# Swapping residues in a nanobody against BamE

The target was outer membrane protein assembly factor BamE from *Flavobacterium*.

Target sequence: MKTKILILLIAFTFLSCKTNNSETDGKAKMTFEKAKWIEIKGGDYPYRDEMLSDLMESGILKTLHKQEVLELLGEPNRTDENFLFYTVSQQRLAFWPLHTKTLVIKFSGENTVEWVKIHE

Starting nanobody, numbered sequentially along the chain like the target: EVQLVESGGGLVQPGGSLRLSCTTSTSRFIIYSMGWYRQAPGKQRELVASISHSGKPKYADSMKGRFTISRDNARNTVFLEMNNLTTEDTAVYYCNANNILNPSSDNGYWGQGTQVTVSS

The predicted pose of the binder on its target:
Amino acid sequence: MKTKILILLIAFTFLSCKTNNSETDGKAKMTFEKAKWIEIKGGDYPYRDEMLSDLMESGILKTLHKQEVLELLGEPNRTDENFLFYTVSQQRLAFWPLHTKTLVIKFSGENTVEWVKIHE
Amino acid sequence: EVQLVESGGGLVQPGGSLRLSCTTSTSRFIIYSMGWYRQAPGKQRELVASISHSGKPKYADSMKGRFTISRDNARNTVFLEMNNLTTEDTAVYYCNANNILNPSSDNGYWGQGTQVTVSS
């Protein structure tokens, strides 16, 4: 009985190896690519959410001036004085927006990135 | 202007291993994707491996499993670990840096290369 349980546990670990064949990391691990970042499909950005962790965790945005952010990310969805807003994703019920995920970049008076936040 | 200096080339026996290094002059290493290319006499320069600004590697199909690219942002350095070398790996190896803010057709910056010779 204990030997059969051990064999089944080994089989479960091999079934867990099947999980390694799935796209377990795909959501948060897409490498940033400008062409995919700017792509629009049906009013939505199909790839921005998947590239967000690559942008945030690399620390690259905090090294940039405002013009360099615009060069990297393209036209923002909204601007306000010292802020750029990039819509990452939006969940809707019919045409009603329920959740909007936004990359928010604040600049100092010297046009350097002061902070980067995700607002949702 | 970014200067790239390769090192670590040399003569090695078949089946041996070698580690190439490329140090860059830039204080802004994080905005570059890095690559290793090679050129054998009479052949075109070919990609060996690349690594994104965030550390995501890509390999030419023929190099997969034998070569490992990595980067050290604190030292402004990219590495290529080459294992199980054969005489077909004999070439000049070039370091390349491309600015991801303006991914350009101008091929970025290149080092002068380091010779790798695999011979009995």

All structures and binding outcomes here were computed, not measured.

## R to M at position 28

In the binder's CDR1, R28 formed a salt bridge with target E68 and a hydrogen bond to the backbone of target T63. The methionine variant was compared with the starting design, and its predicted binding was far worse.

No reliable pose emerged, and the swap was dropped. Methionine is long but can neither donate a hydrogen bond nor carry a charge, which suggested that this spot needed a polar group.

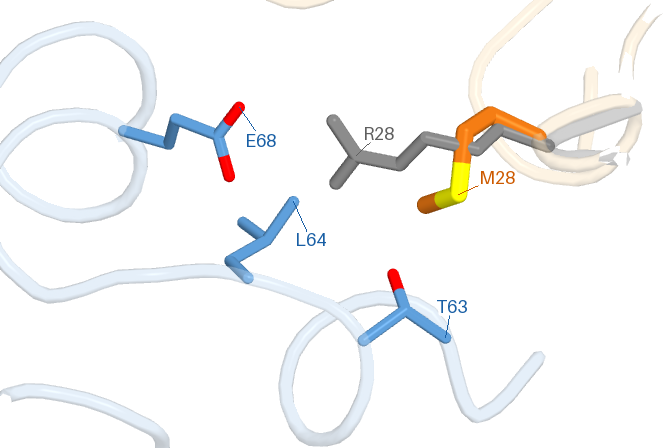
R to M at position 28, overlaid on the earlier pose near target T63, L64 and E68, with the old side chain gray, the new one orange and target residues blue. Here and below, any dashes link polar atoms that lie close in one sampled model; some don't hold up in repeat predictions, and the text doesn't count them.

## L to N at position 101

The binder's L101, in CDR3, rested against target L64, E68 and L72. With asparagine there, predicted binding fell far below that of the current lead.

The variant could not be placed with confidence. A small polar amide was probably a poor partner for the target's leucines, so L101 stayed.

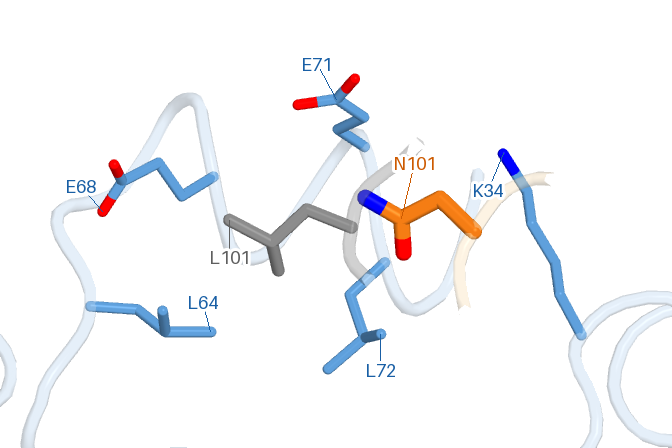
L to N at position 101, with target K34, L64, E68, E71 and L72.

## S to F at position 54

In CDR2, the binder's S54 was hydrogen-bonded to target D54. According to the prediction, phenylalanine made the binder far worse at holding the target.

There was no dependable pose to inspect. The swap removed a hydroxyl and likely crowded the aspartate with a bulky ring. Serine was kept.

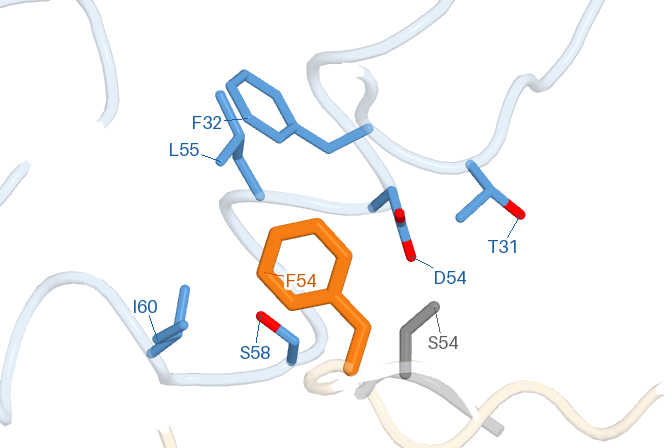
S to F at position 54, with target T31, F32, D54, L55, S58 and I60.

## S to K at position 52

The binder's S52 only grazed target T31. Set against the current lead, the lysine variant was predicted to bind far worse.

Its pose was uncertain too, and it was discarded. Losing so faint a contact hardly explained the result; more plausibly, a long charged side chain did not fit there.

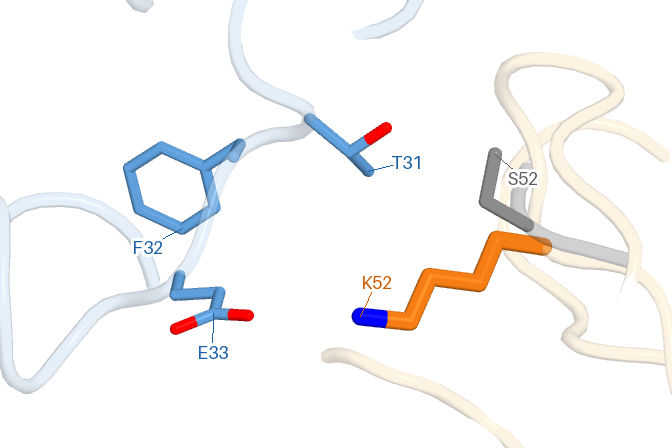
S to K at position 52, with target T31, F32 and E33.

## H to F at position 53

The binder's H53 lay against target I60. Phenylalanine at this position raised predicted binding above that of the current lead.

The new ring kept I60 and also reached target F32 and S58, although binder I31 lost its hold on I60. A larger, nonpolar ring seemed to cover this largely hydrophobic patch more fully. The variant became the current lead.

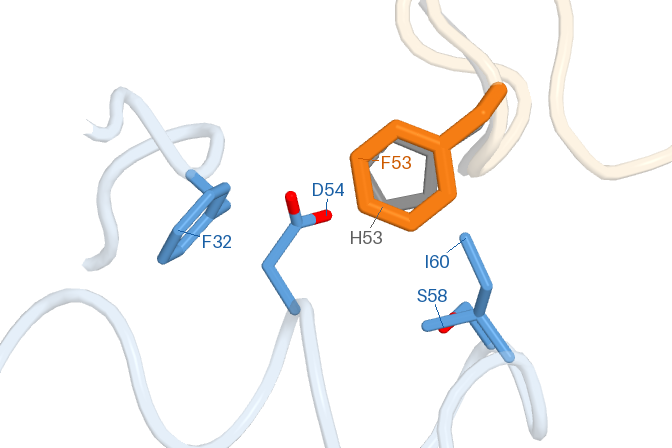
H to F at position 53, with target F32, D54, S58 and I60.

## K to R at position 56

The binder's K56 leaned on target T31 and formed a salt bridge with target D54. In the prediction, arginine left the binder about as good at holding the target.

R56 made the same contacts, so either long, positive side chain apparently served. The current lead kept its lysine.

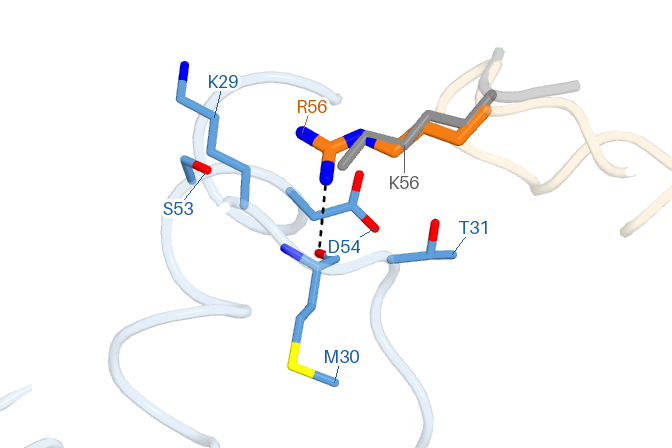
K to R at position 56, with target K29, M30, T31, S53 and D54.

## R to H at position 28

Binder R28 still linked target E68 and the backbone of target T63. The histidine variant's computed binding was roughly equivalent to the current lead's.

H28 gave up the salt bridge but kept the backbone hydrogen bond, and it also hydrogen-bonded to and nestled against T63 itself. Together with the methionine result, this suggested that hydrogen bonding at T63 mattered more than charge. With no clear gain, R28 remained.

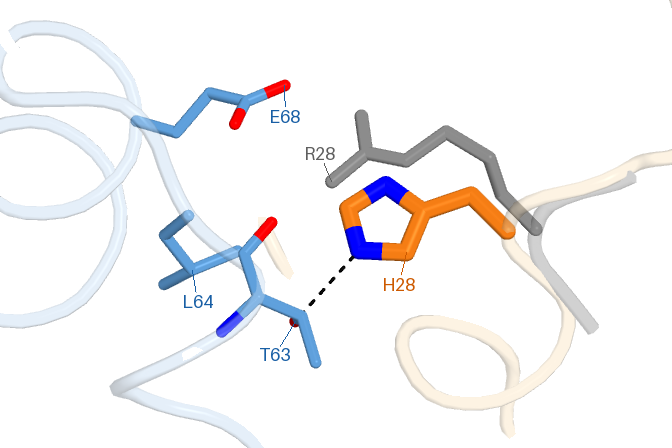
R to H at position 28, with target T63, L64 and E68.

## F to L at position 53

The binder's F53 covered target F32, S58 and I60. With leucine in its place, predicted binding went down.

L53 held only I60. Elsewhere, binder I31 regained I60, binder S52 met target T31 and hydrogen-bonded to target D54, and binder K56 slipped off T31. The gains apparently could not replace the ring's reach, and F53 stayed.

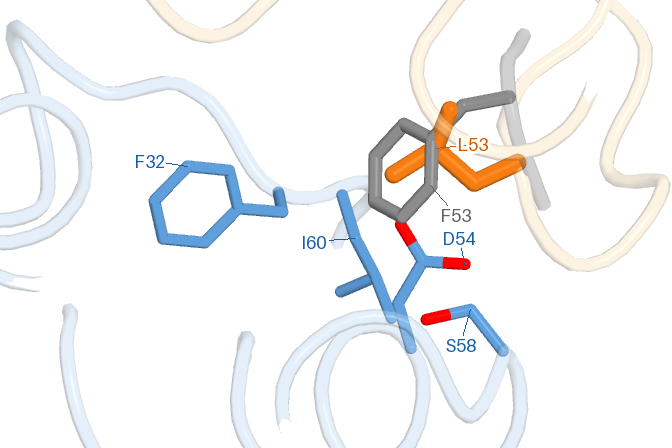
F to L at position 53, with target F32, D54, S58 and I60.

## I to L at position 31, N to R at 102 and D to E at 106

The binder's I31 only brushed target I60 and L64, while its N102 and D106 had no lasting target contact. According to the prediction, these swaps together made the binder better at holding the target.

The pose shifted. L31 settled against I60, R102 formed a salt bridge with target E71, and the backbone of binder L101 gained a hydrogen bond to target K34. E106 remained free of steady contact. Closer packing and the new charge pair were both plausible contributors, but no swap was tested alone. All three passed into the current lead.

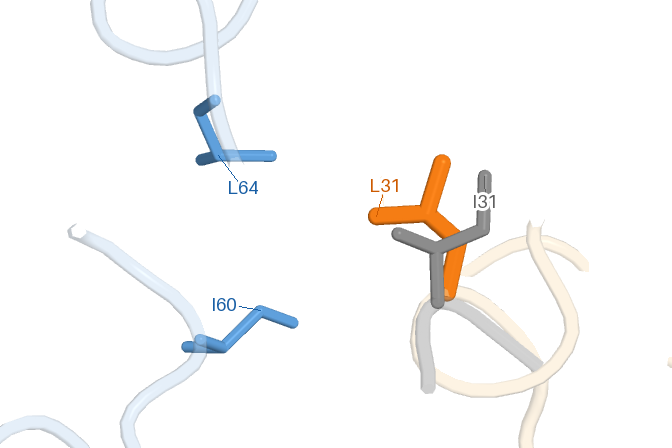
I to L at position 31, with target I60 and L64.

## I to N at position 30, S to R at 54 and L to I at 101

In the current lead, I30 touched target I60 and S54 hydrogen-bonded to target D54. Binder L101 lay against target E68 and L72, with its backbone bonded to target K34. The variant carrying all three swaps was predicted to bind far worse.

In a shifted pose, N30 had no steady contact, while I101 kept the leucine's contacts and added target E71. R54 lay against target D54 and S58 and formed salt bridges with target D54 and E57, but binder K56 lost its bridge to D54. Lost packing at position 30 or competition for the aspartate may have hurt, though the causes could not be separated. New salt bridges did not guarantee a better prediction, and none of the swaps was kept.

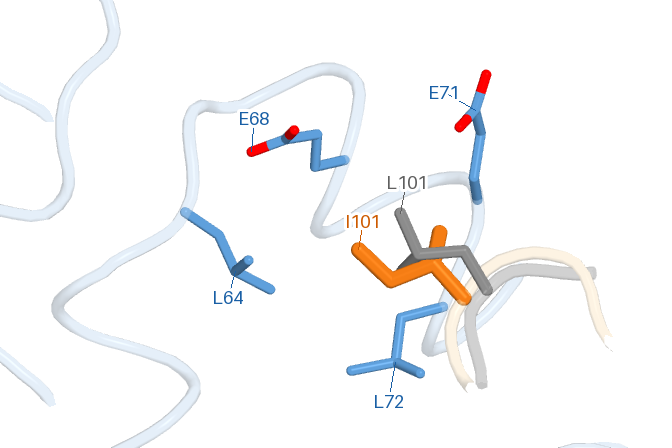
L to I at position 101, with target L64, E68, E71 and L72.

## N to L at position 98

The binder's N98, in CDR3, made no stable contact with the target. With leucine there, predicted binding was essentially flat.

The pose moved, but L98 found no partner either. Added hydrophobicity seemed to offer little without a surface to meet, and N98 was retained.

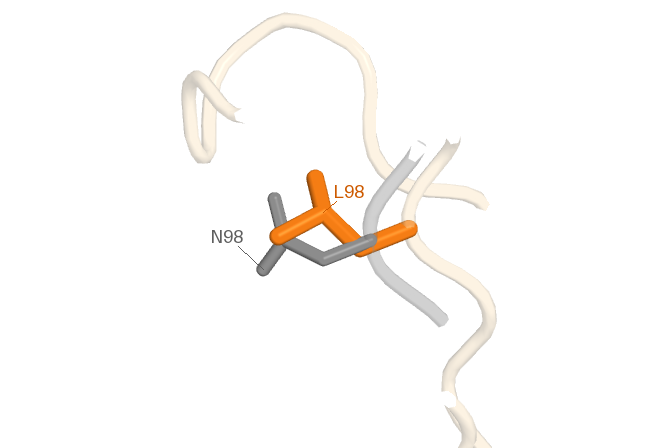
N to L at position 98, with no target residue near enough to draw.

## F to L at position 53, alongside L31, R102 and E106

In this background, binder F53 still spanned target F32, S58 and I60. The prediction was that leucine made the binder worse at holding the target.

The pose shifted, leaving L53 just skimming target D54 and S58. Binder S52 gained contact with target T31, and both S52 and the backbone of binder S54 hydrogen-bonded to target D54, but binder K56 lost its salt bridge. Seeing the drop in two backgrounds strengthened the case for an aromatic ring, and F53 stayed.

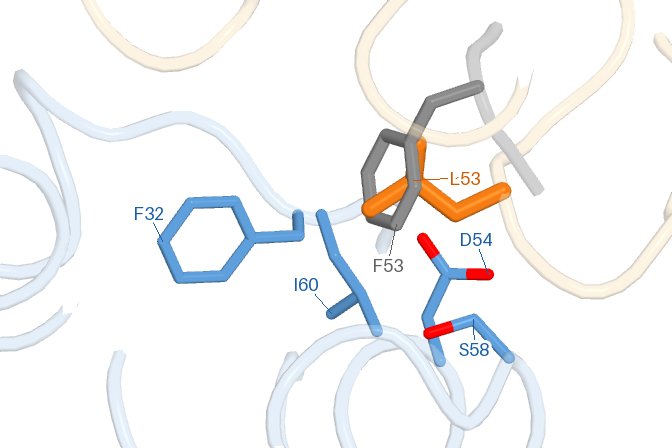
F to L at position 53, with target F32, D54, S58 and I60.

## R to T at position 28, K to T at 56 and P to Q at 103

Binder R28 engaged target T63 and E68, binder K56 paired with target D54, and binder P103 sat against target K34. Compared with the current lead, this variant had far worse predicted binding.

It yielded no trustworthy pose and was set aside. Removing both positive charges along with a rigid proline may have loosened all three CDRs at once, but no single swap could be blamed.

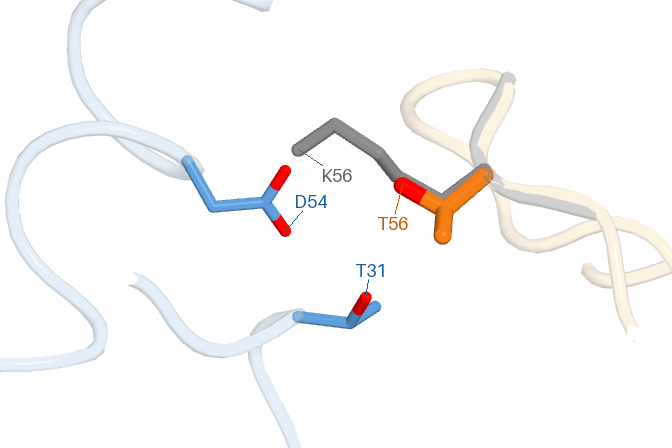
K to T at position 56, overlaid on the earlier pose near target T31 and D54.

## F to L at position 29

The binder's F29, in CDR1, had no persistent contact with the target. Leucine here brought predicted binding up relative to the current lead.

L29 made no steady contact either, so the contacts did not explain the gain. The pose shifted, perhaps because the smaller side chain let CDR1 settle differently. This variant became the current lead.

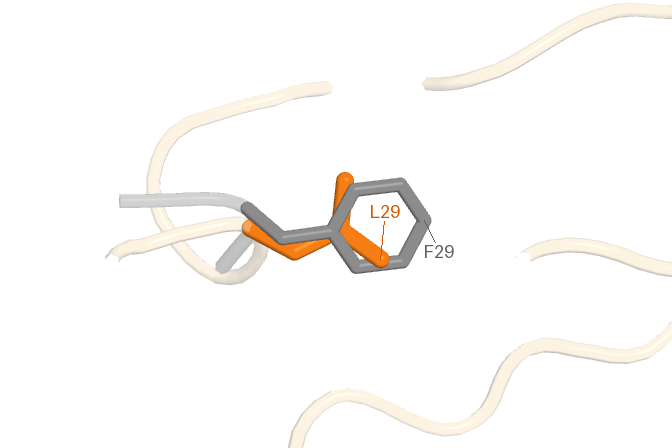
F to L at position 29, with no target residue near enough to draw.

## S to A at position 52, F to Y at 53 and R to L at 102

Binder S52 was in faint contact with target T31, binder F53 covered target F32, S58 and I60, and binder R102 paired with target E71. According to the prediction, the combined swaps made the binder worse at holding the target.

A52 still grazed T31, and Y53 kept the ring's contacts while adding a hydrogen bond to target D54. L102, however, made no steady contact, and binder L101 and P103 both lost target K34. A loosened CDR3 was the likeliest cause, although the swaps were not tested separately. The current lead was unchanged.

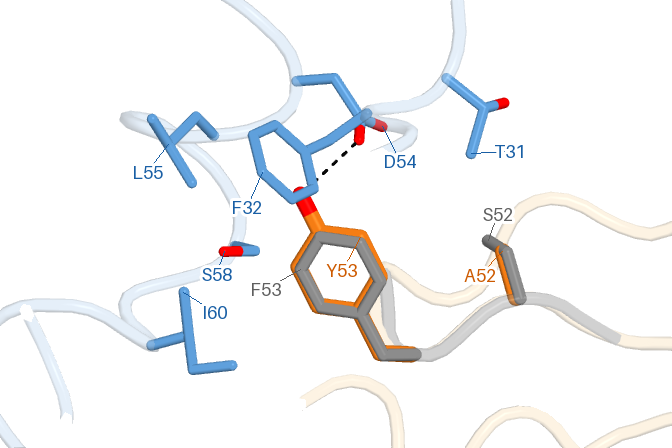
F to Y at position 53 and S to A at position 52, with target T31, F32, D54, L55, S58 and I60.

## S to Y at position 54

Binder S54 still offered its hydroxyl to target D54. The tyrosine variant was predicted to bind far worse than the current lead.

No convincing pose was found, and serine stayed. Tyrosine has a hydroxyl of its own yet fared like phenylalanine, which pointed to size as the problem.

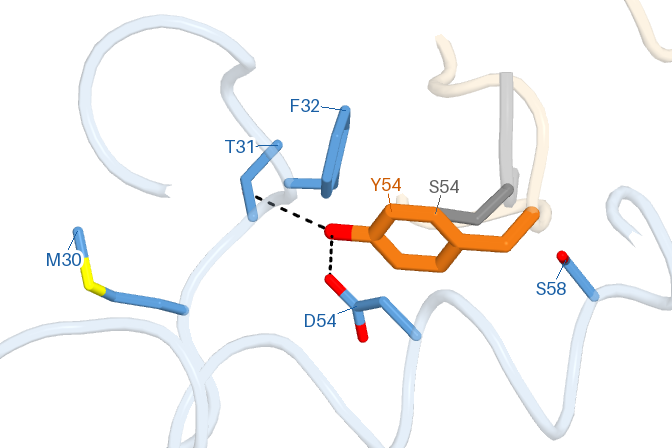
S to Y at position 54, with target M30, T31, F32, D54 and S58.

## R to K at position 28, S to R at 54 and R to K at 102

Binder R28 contacted target T63 and E68, binder S54 bonded to target D54, and binder R102 bridged to target E71. With these swaps, predicted binding dropped far below the current lead's.

The variant had no reliable pose and was not kept. Both lysines preserved charge, so R54 was a natural suspect: every variant that enlarged this position had done much worse. The lysines might also have contributed, since they hydrogen-bond differently from arginine.

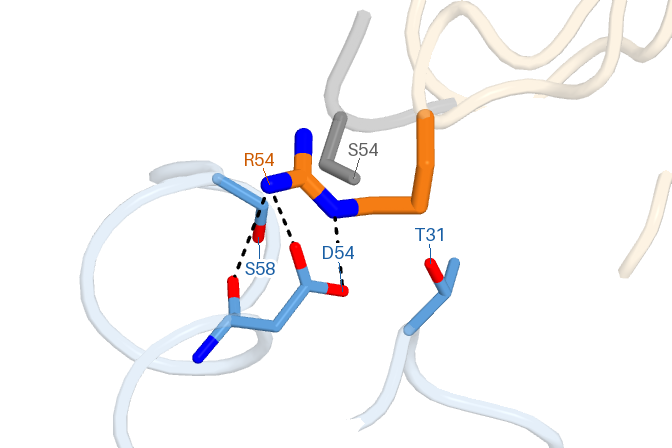
S to R at position 54, with target T31, D54 and S58.

## The final design and what the predictions favored

The best design overall carried F to L at position 29, I to L at 31, H to F at 53, N to R at 102 and D to E at 106. It was predicted to bind far better than the starting nanobody, with a confidently modelled interface.

Final sequence: EVQLVESGGGLVQPGGSLRLSCTTSTSRLILYSMGWYRQAPGKQRELVASISFSGKPKYADSMKGRFTISRDNARNTVFLEMNNLTTEDTAVYYCNANNILRPSSENGYWGQGTQVTVSS

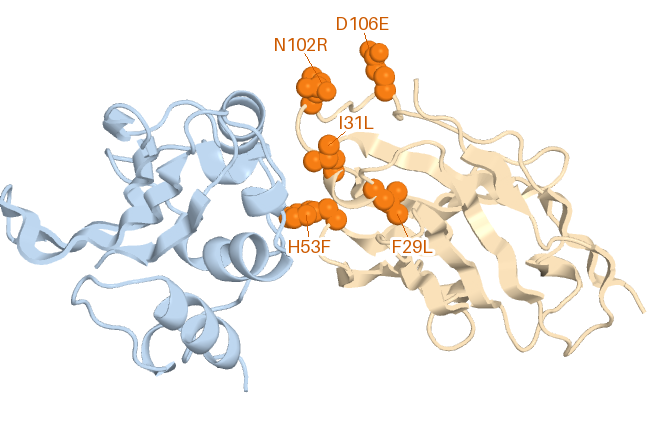
The final complex, with the target pale blue, the binder pale orange and side chains that differ from the start as orange spheres.

The predictions favored hydrophobic cover for target I60 and L72, supplied by binder I30, L31, F53, I100 and L101. At binder position 53, phenylalanine, which also reached target F32 and S58, was preferred over histidine or leucine. At position 101, leucine was strongly preferred over asparagine. Leucine was also favored over phenylalanine at position 29, for reasons the contacts did not reveal.

Around this core, the predictions favored polar partners for the target's acidic and hydrogen-bonding groups. Target D54 was best served by a small serine at binder position 54 and a lysine or arginine at 56. Position 28 suited arginine or histidine, each able to bond to the backbone of target T63. Binder R102 paired with target E71 while the neighboring P103 and backbone of L101 met target K34, though that arrangement was only tested through combined swaps.

The changes to avoid, on these predictions, were bulky side chains at binder position 54, lysine at 52, a nonpolar residue at 28, a small polar one at 101 and loss of the aromatic ring at 53.